# Fitting a minibinder to gamma-glutamylcyclotransferase

The surface our binder covers is a patchwork of loops, strands and helices on gamma-glutamylcyclotransferase from Oscillatoriales. It mixes charged side chains with aromatic rings and exposed backbone.

Target sequence, possibly a single domain: MNRVFAYGSNLDPQRLKLRAPSWDGTFKRARLPQRELRFNKRSFKYGVAANIFPHQHRSVWGIVIELNREDLAAIDRCEGFPIHYDRLSTQLFLDDRREISAYVYRANPEFILEGKTPSSDYLNYVVRGAQACSLPEDYIRAIARLGKTESSVN

Starting binder, 70 residues: MEKELTDEEYIISRAIAVIFQIREKGLSAEATRAIFSRYSEREREILEKLAKMSTEEIRALEKRIFQFID

Predicted structure:
Amino acid sequence: MNRVFAYGSNLDPQRLKLRAPSWDGTFKRARLPQRELRFNKRSFKYGVAANIFPHQHRSVWGIVIELNREDLAAIDRCEGFPIHYDRLSTQLFLDDRREISAYVYRANPEFILEGKTPSSDYLNYVVRGAQACSLPEDYIRAIARLGKTESSVN
Amino acid sequence: MEKELTDEEYIISRAIAVIFQIREKGLSAEATRAIFSRYSEREREILEKLAKMSTEEIRALEKRIFQFID
Repeated sequence: MNRVFAYGSNLDPQRLKLRAPSWDGTFKRARLPQRELRFNKRSFKYGVAANIFPHQHRSVWGIVIELNREDLAAIDRCEGFPIHYDRLSTQLFLDDRREISAYVYRANPEFILEGKTPSSDYLNYVVRGAQACSLPEDYIRAIARLGKTESSVN
Repeated sequence: MEKELTDEEYIISRAIAVIFQIREKGLSAEATRAIFSRYSEREREILEKLAKMSTEEIRALEKRIFQFID
């Protein structure tokens, strides 16, 4: 089984299950420290999609899921790995403060696009997914506001 | 049914991103040639073909090949 940190549209459980059919529906809420969420990965369908970027004082919230090899490969294809996003191993904190390793997708430099907002359909996947996963309410409000502005910094 | 990208499709996807970054930044012909020189002969041929296409033509190609991404 492979651990994956989902922080974008794969937070939406129905979307995730369609992409990873063997996923058992379970997850652990997790926090990726010293990063911030941006909507700055070039997407022909959505304008931009979610990405993570270094930040000394912010965190990205999401979920850790466990995928078999076939579902990991299917998610890789949906992410355009290794061309659109790279896949990296990183350390995350669970709600019980345990530290675990999981894969995270981060946009390659060639796919970074600033000054755009995602389509409403894409933002809805992220916000509804975050709600379904019970991510912190102030985080959900912040990412919804971020997805409606052209600023890539806050 | 699973869909796998061929090696050529991966190269095309990367090349498209490069072309769009060049156009977004408004790079000169000289700067563009310098960027292209960093790639293999196969990749440069694809870059040169894409550079002759309109943005609309490239987006149509992208939609046809890569609609499963994101």

Every structure and binding verdict here is a prediction from modelling, with nothing measured. Each design makes one or two swaps in the current lead, the best binder so far.

## Helix 1 and the N-terminus

Problem: The starting binder has no reliable pose, so its E2 and R14 have no known partners. Do E2A and R14K strengthen, weaken or preserve predicted binding?

Solution: They strengthen it, and this design becomes the current lead. A2 rests against target R77 and C78, and K14 against target I83 and E110. Smaller side chains may fit better, though neither swap can take sole credit.

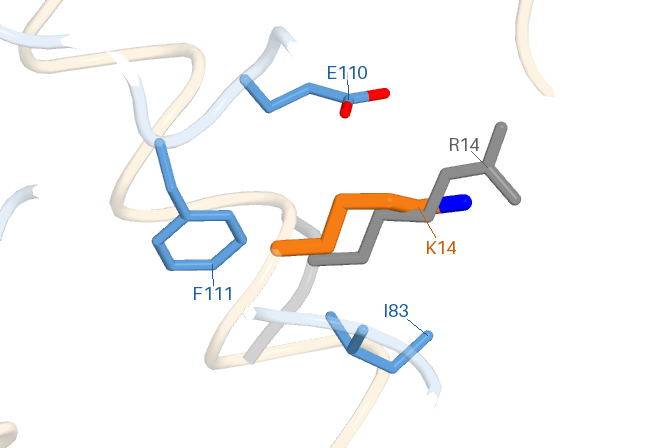
R14K near target I83, E110 and F111, with the old side chain gray, the new one orange and target residues blue. Each close-up shows one of several predicted models, with close polar atoms joined by dashes; the description keeps to bonds found in a majority of the models.

Problem: Binder K14 touches target I83 and E110, while A17 sits against E110 and F111. Does the K14R, A17H variant show enhanced predicted affinity?

Solution: No, greatly diminished. The model finds no convincing pose. Both swaps add bulk beside target E110, so crowding is plausible.

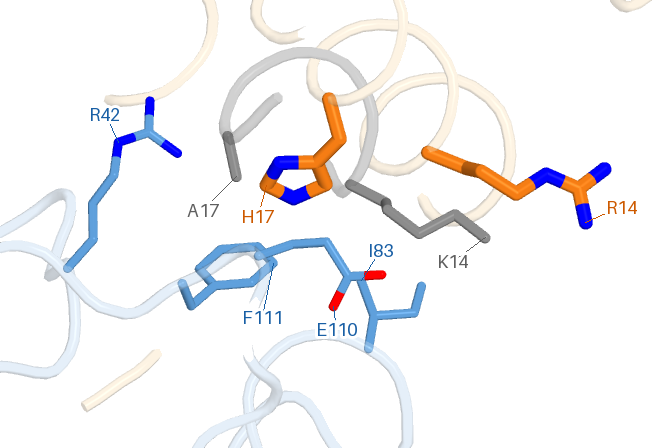
A17H and K14R near target I83, E110 and F111.

Problem: Binder K3 only grazes target R77. If I introduce K3R, does predicted binding go down?

Solution: No, it goes up, and K3R joins the current lead. R3 also just grazes R77, but binder Y10 gains a hydrogen bond to the backbone of target F81 while leaving G80. The benefit may be indirect.

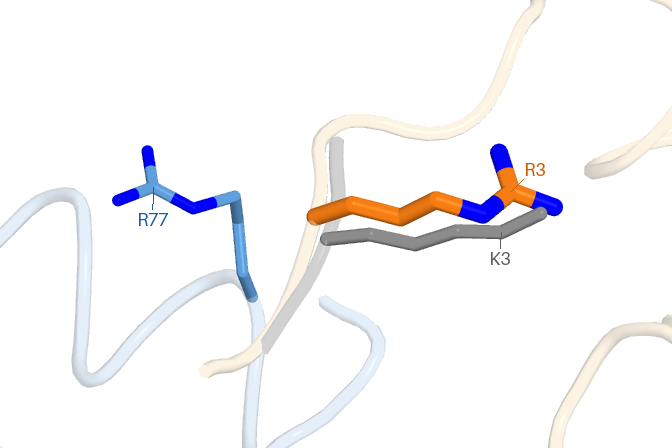
K3R beside target R77.

Problem: Binder A2 touches target R77 and C78, and its backbone hydrogen-bonds to R77. On helix 4, K63 lies against target F44. How do A2R and K63N alter predicted recognition?

Solution: It worsens sharply, leaving no reliable pose. Arginine could repel target R77, or the shorter asparagine could fall away from F44.

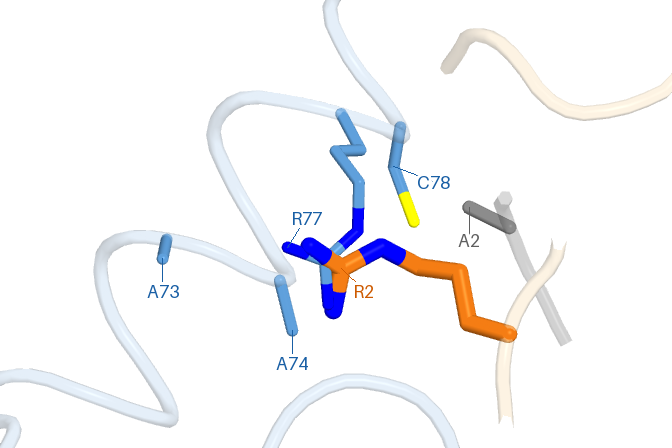
A2R, overlaid on the earlier pose, near target A74, R77 and C78.

## Around the target's P109 loop and R42

Problem: Binder Q21 hydrogen-bonds to the backbone of target P109, E110 and I112, and nestles against E110. Is the Q21Y variant predicted to bind worse?

Solution: Yes, far worse, with no credible pose. Glutamine's amide both donates and accepts hydrogen bonds, and a bulky ring probably cannot reproduce its fit.

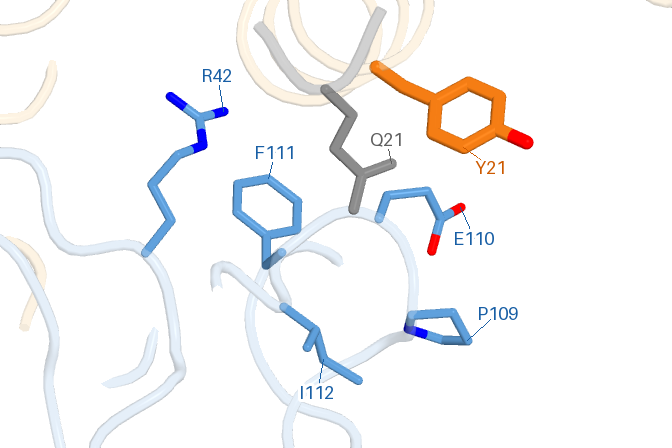
Q21Y near target P109, E110 and I112.

Problem: Binder E24 forms a salt bridge with target R42, and I69 touches target G80 and H84. What is the best estimate for binding with E24W and I69Y?

Solution: It is roughly preserved, by this estimate, and the current lead stays. The pose shifts: W24 meets target E114 and N154, while Y69 finds no lasting partner. Binder Y10, K14 and Y39 gain contacts with target H84, F111 and E110, respectively, but A2 loses its packing and Y10 its F81 bond. Gains and losses may cancel.

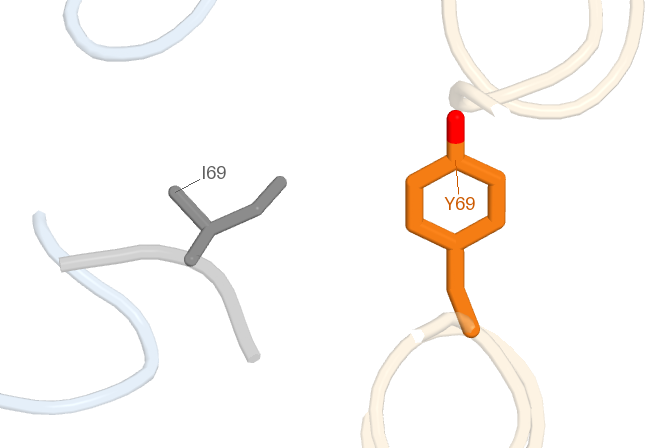
I69Y, with the old binder overlaid on the new pose and no target residue close enough to draw.

Problem: Binder Q21 holds the target's loop backbone, and E24 pairs with target R42. Do Q21M and E24Q enhance predicted affinity?

Solution: No, it is much diminished. M21 makes no stable contact, Q24 touches target L113, and binder K14 leaves E110. Binder E62 picks up a salt bridge to target R42, which apparently cannot make up for the lost polar contacts.

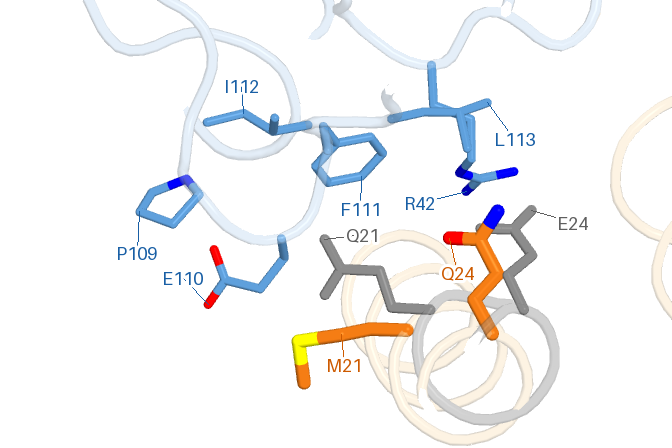
Q21M and E24Q near target R42, P109, E110, I112 and L113.

Problem: Binder F20 leans on target R42, the salt-bridge partner of E24. If I introduce F20L and E24L, does predicted binding go down?

Solution: Yes, it drops. L20 hardly reaches R42 and L24 only brushes target L113, though binder E62 again pairs with R42. An arginine is probably better served by a ring and an acid than by two leucines.

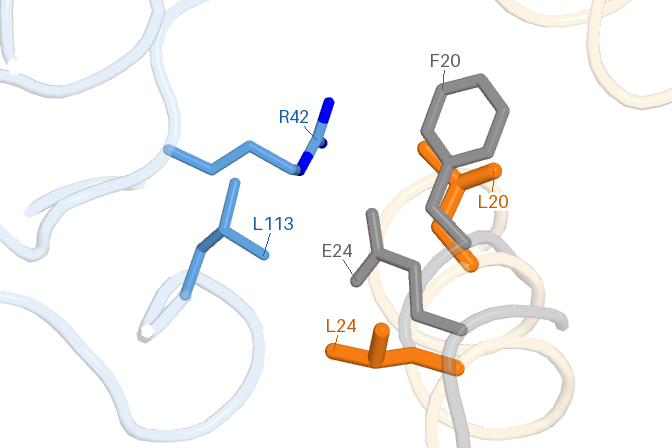
E24L and F20L near target R42 and L113.

Problem: Binder Q21 bonds to the backbone of target P109, E110 and I112. How does the similarly shaped Q21E alter predicted recognition?

Solution: It worsens greatly. E21 has no settled contact, binder K14 and V18 leave target E110, and E62 replaces E24 as the partner of target R42. Glutamate cannot donate hydrogen bonds to backbone carbonyls and may also repel E110, so shape alone seems insufficient.

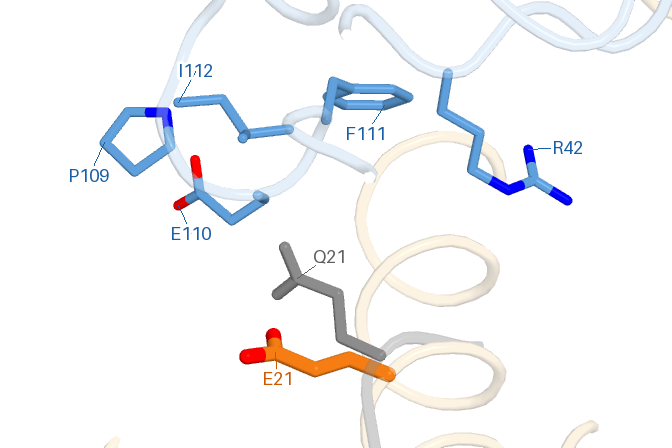
Q21E near target P109, E110 and I112.

## The binder's alanines and chain ends

Problem: Binder A2 sits against target R77 and C78, with a backbone hydrogen bond to R77. Is the A2E variant predicted to bind worse?

Solution: Yes, worse. E2 keeps only the C78 contact and forms no salt bridge with R77. Small size seems to matter more here than complementary charge.

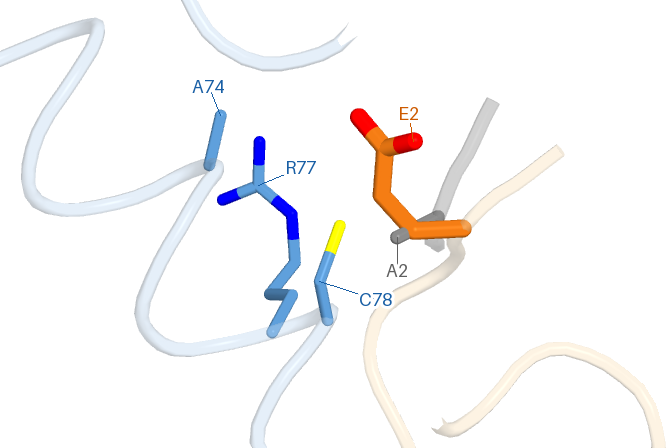
A2E near target A74, R77 and C78.

Problem: Binder A17 touches target E110 and F111, while Q21 bonds to the neighbouring target backbone. Do A17M and Q21N strengthen, weaken or preserve predicted binding?

Solution: They weaken it severely, and no dependable pose remains. Methionine may be too large, or asparagine's amide may fall one carbon short of the loop.

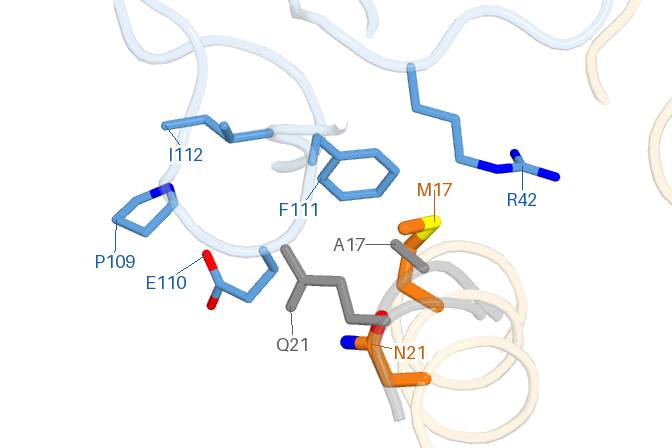
A17M and Q21N near target P109, E110, F111 and I112.

Problem: Binder A17 offers just a methyl group to target E110 and F111. Does A17Y alone enhance predicted affinity?

Solution: No, it is sharply diminished, with no trustworthy pose. This single swap suggests that the helix lies too close to the loop for a large side chain, consistent with the histidine and methionine designs.

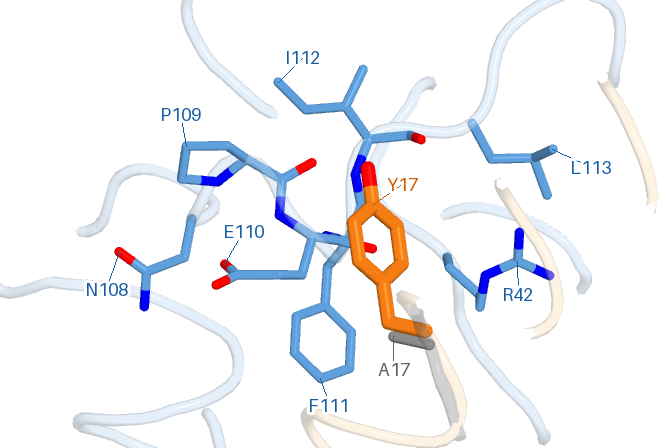
A17Y, overlaid on the earlier pose, near target E110 and F111.

Problem: The binder's last residue, D70, forms a salt bridge with target K41 and a hydrogen bond with S43, touching both along with Y46. Its backbone bonds to target R15, R19 and C78, and its charge lies near E79. If I introduce D70Y, does predicted binding go down?

Solution: Yes, it drops. Y70 instead bonds to target H84, which it also rests on, and through its backbone to K45. Binder A2 loses its packing and Y10 its F81 bond. The target's basic cluster probably prefers a small acid.

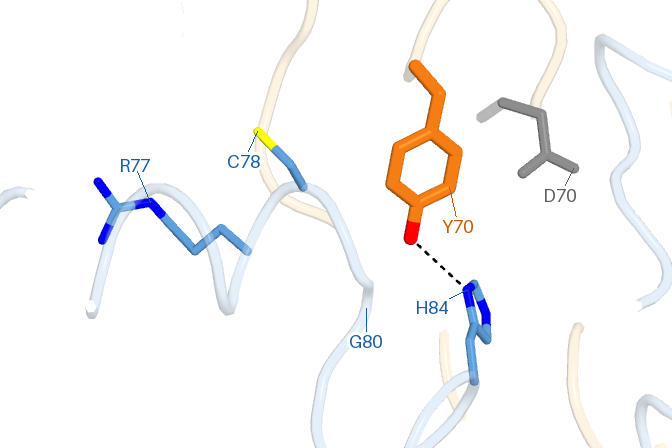
D70Y, with the old binder overlaid on the new pose, near target C78, G80 and H84.

Problem: Binder R3 makes only glancing contact with target R77. How does R3A alter predicted recognition?

Solution: It worsens greatly. A3 still grazes R77, and binder A2 loses contact with target C78. These small changes do not explain so large a drop.

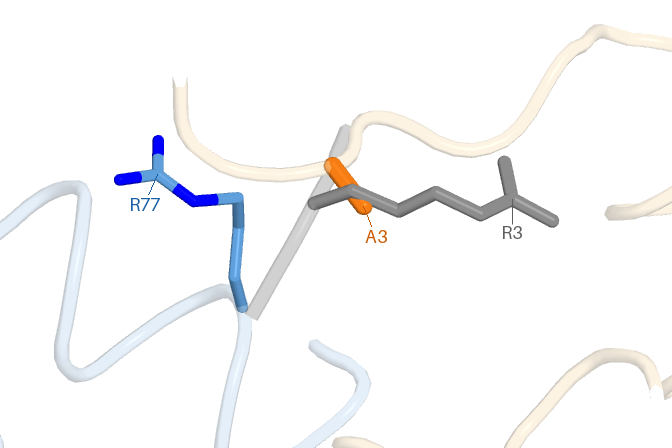
R3A beside target R77.

## Helix 4 and the target's F44 and H84

Problem: Neither the binder's own R42, on helix 3, nor its F66, on helix 4, touches the target consistently. Is the R42K, F66D variant predicted to bind worse?

Solution: No, far better, and it becomes the current lead. K42 still has no regular partner, but D66 hydrogen-bonds to target H84 and sits against it. Binder D70 trades its backbone bonds to target R15 and R19 for salt bridges and gains a hydrogen bond to S9, while Q67 loses a backbone bond to target K45. D66 is the likelier contributor, though it is not tested alone.

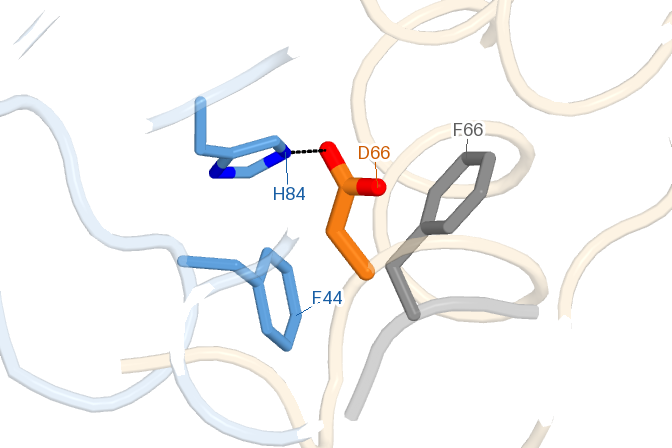
F66D near target F44 and H84.

Problem: Binder Q21 makes its three backbone contacts on the target, and R59 lies on target F44. What is the best estimate for binding with Q21R and R59L?

Solution: It weakens, by this estimate. R21 still touches E110 but bonds only to the P109 backbone, and L59 scarcely reaches F44. Binder D70 loses its S9 bond and returns from salt bridges to backbone bonds with target R15 and R19, now also touching K41. Poorer fit at either swapped position could be responsible.

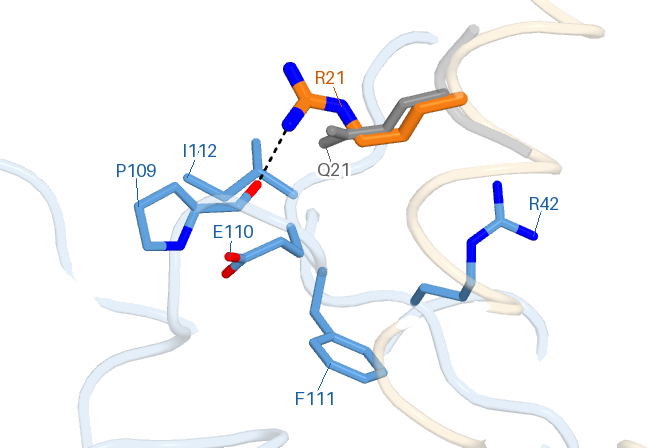
Q21R near target P109, E110 and I112.

Problem: Binder S13 hydrogen-bonds to target H84, and E62 rests on target F44. Do S13A and E62K enhance predicted affinity?

Solution: No, it is greatly diminished, and the pose becomes unreliable. Alanine removes the bonding hydroxyl, while lysine adds positive charge beside binder R59 and K63. Either could be costly.

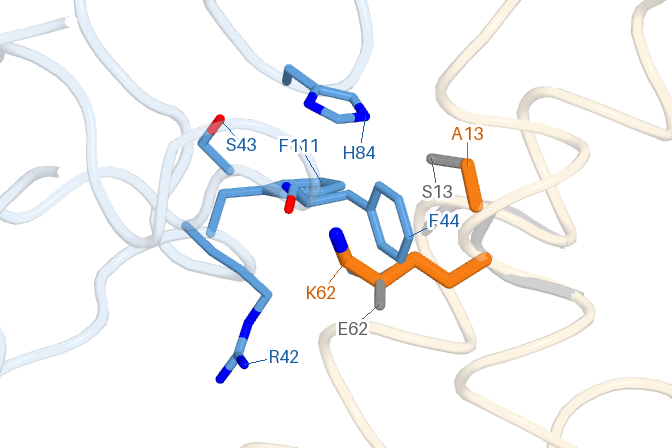
E62K and S13A, overlaid on the earlier pose, near target F44 and H84.

## What this surface wants

The best design carries E2A, K3R, R14K, R42K and F66D. It is predicted to bind far better than the start, with a confidently modelled interface.

Final binder: MARELTDEEYIISKAIAVIFQIREKGLSAEATRAIFSRYSEKEREILEKLAKMSTEEIRALEKRIDQFID

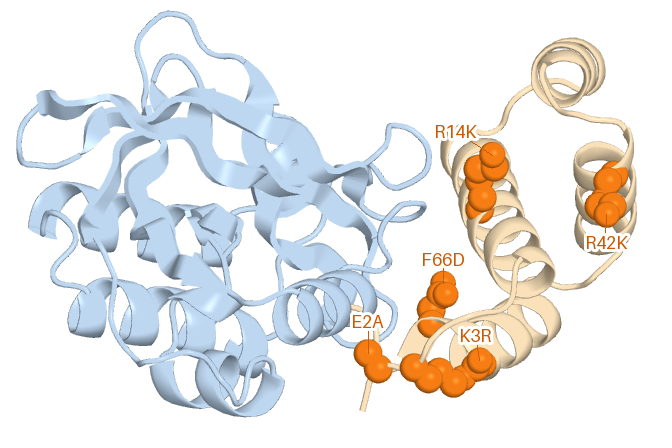
The final complex, with the target pale blue, the binder pale orange and side chains that differ from the start as orange spheres.

On binder helix 1, the predictions favor glutamine at 21 to bond with the target's loop backbone, and alanine at 17 against E110 and F111. Binder K14, V18 and Y39 also meet target E110, while Y10 bonds to the F81 backbone. Binder F20 and E24 suit target R42, although one design that replaces E24 holds level in a shifted pose.

Across the rest of the interface, the models favor small polar partners for target H84, here binder S13 and D66, and long side chains at binder 59, 62, 63 and 67 around target F44. That evidence comes from paired swaps or contacts alone. Single swaps support alanine at 2, arginine at 3, and a terminal aspartate at 70, which faces target R15 and R19.

The predictions argue against bulk at binder position 17, replacing the amide at 21, a long charged residue at 2, trimming R3, and exchanging the terminal acid for a ring.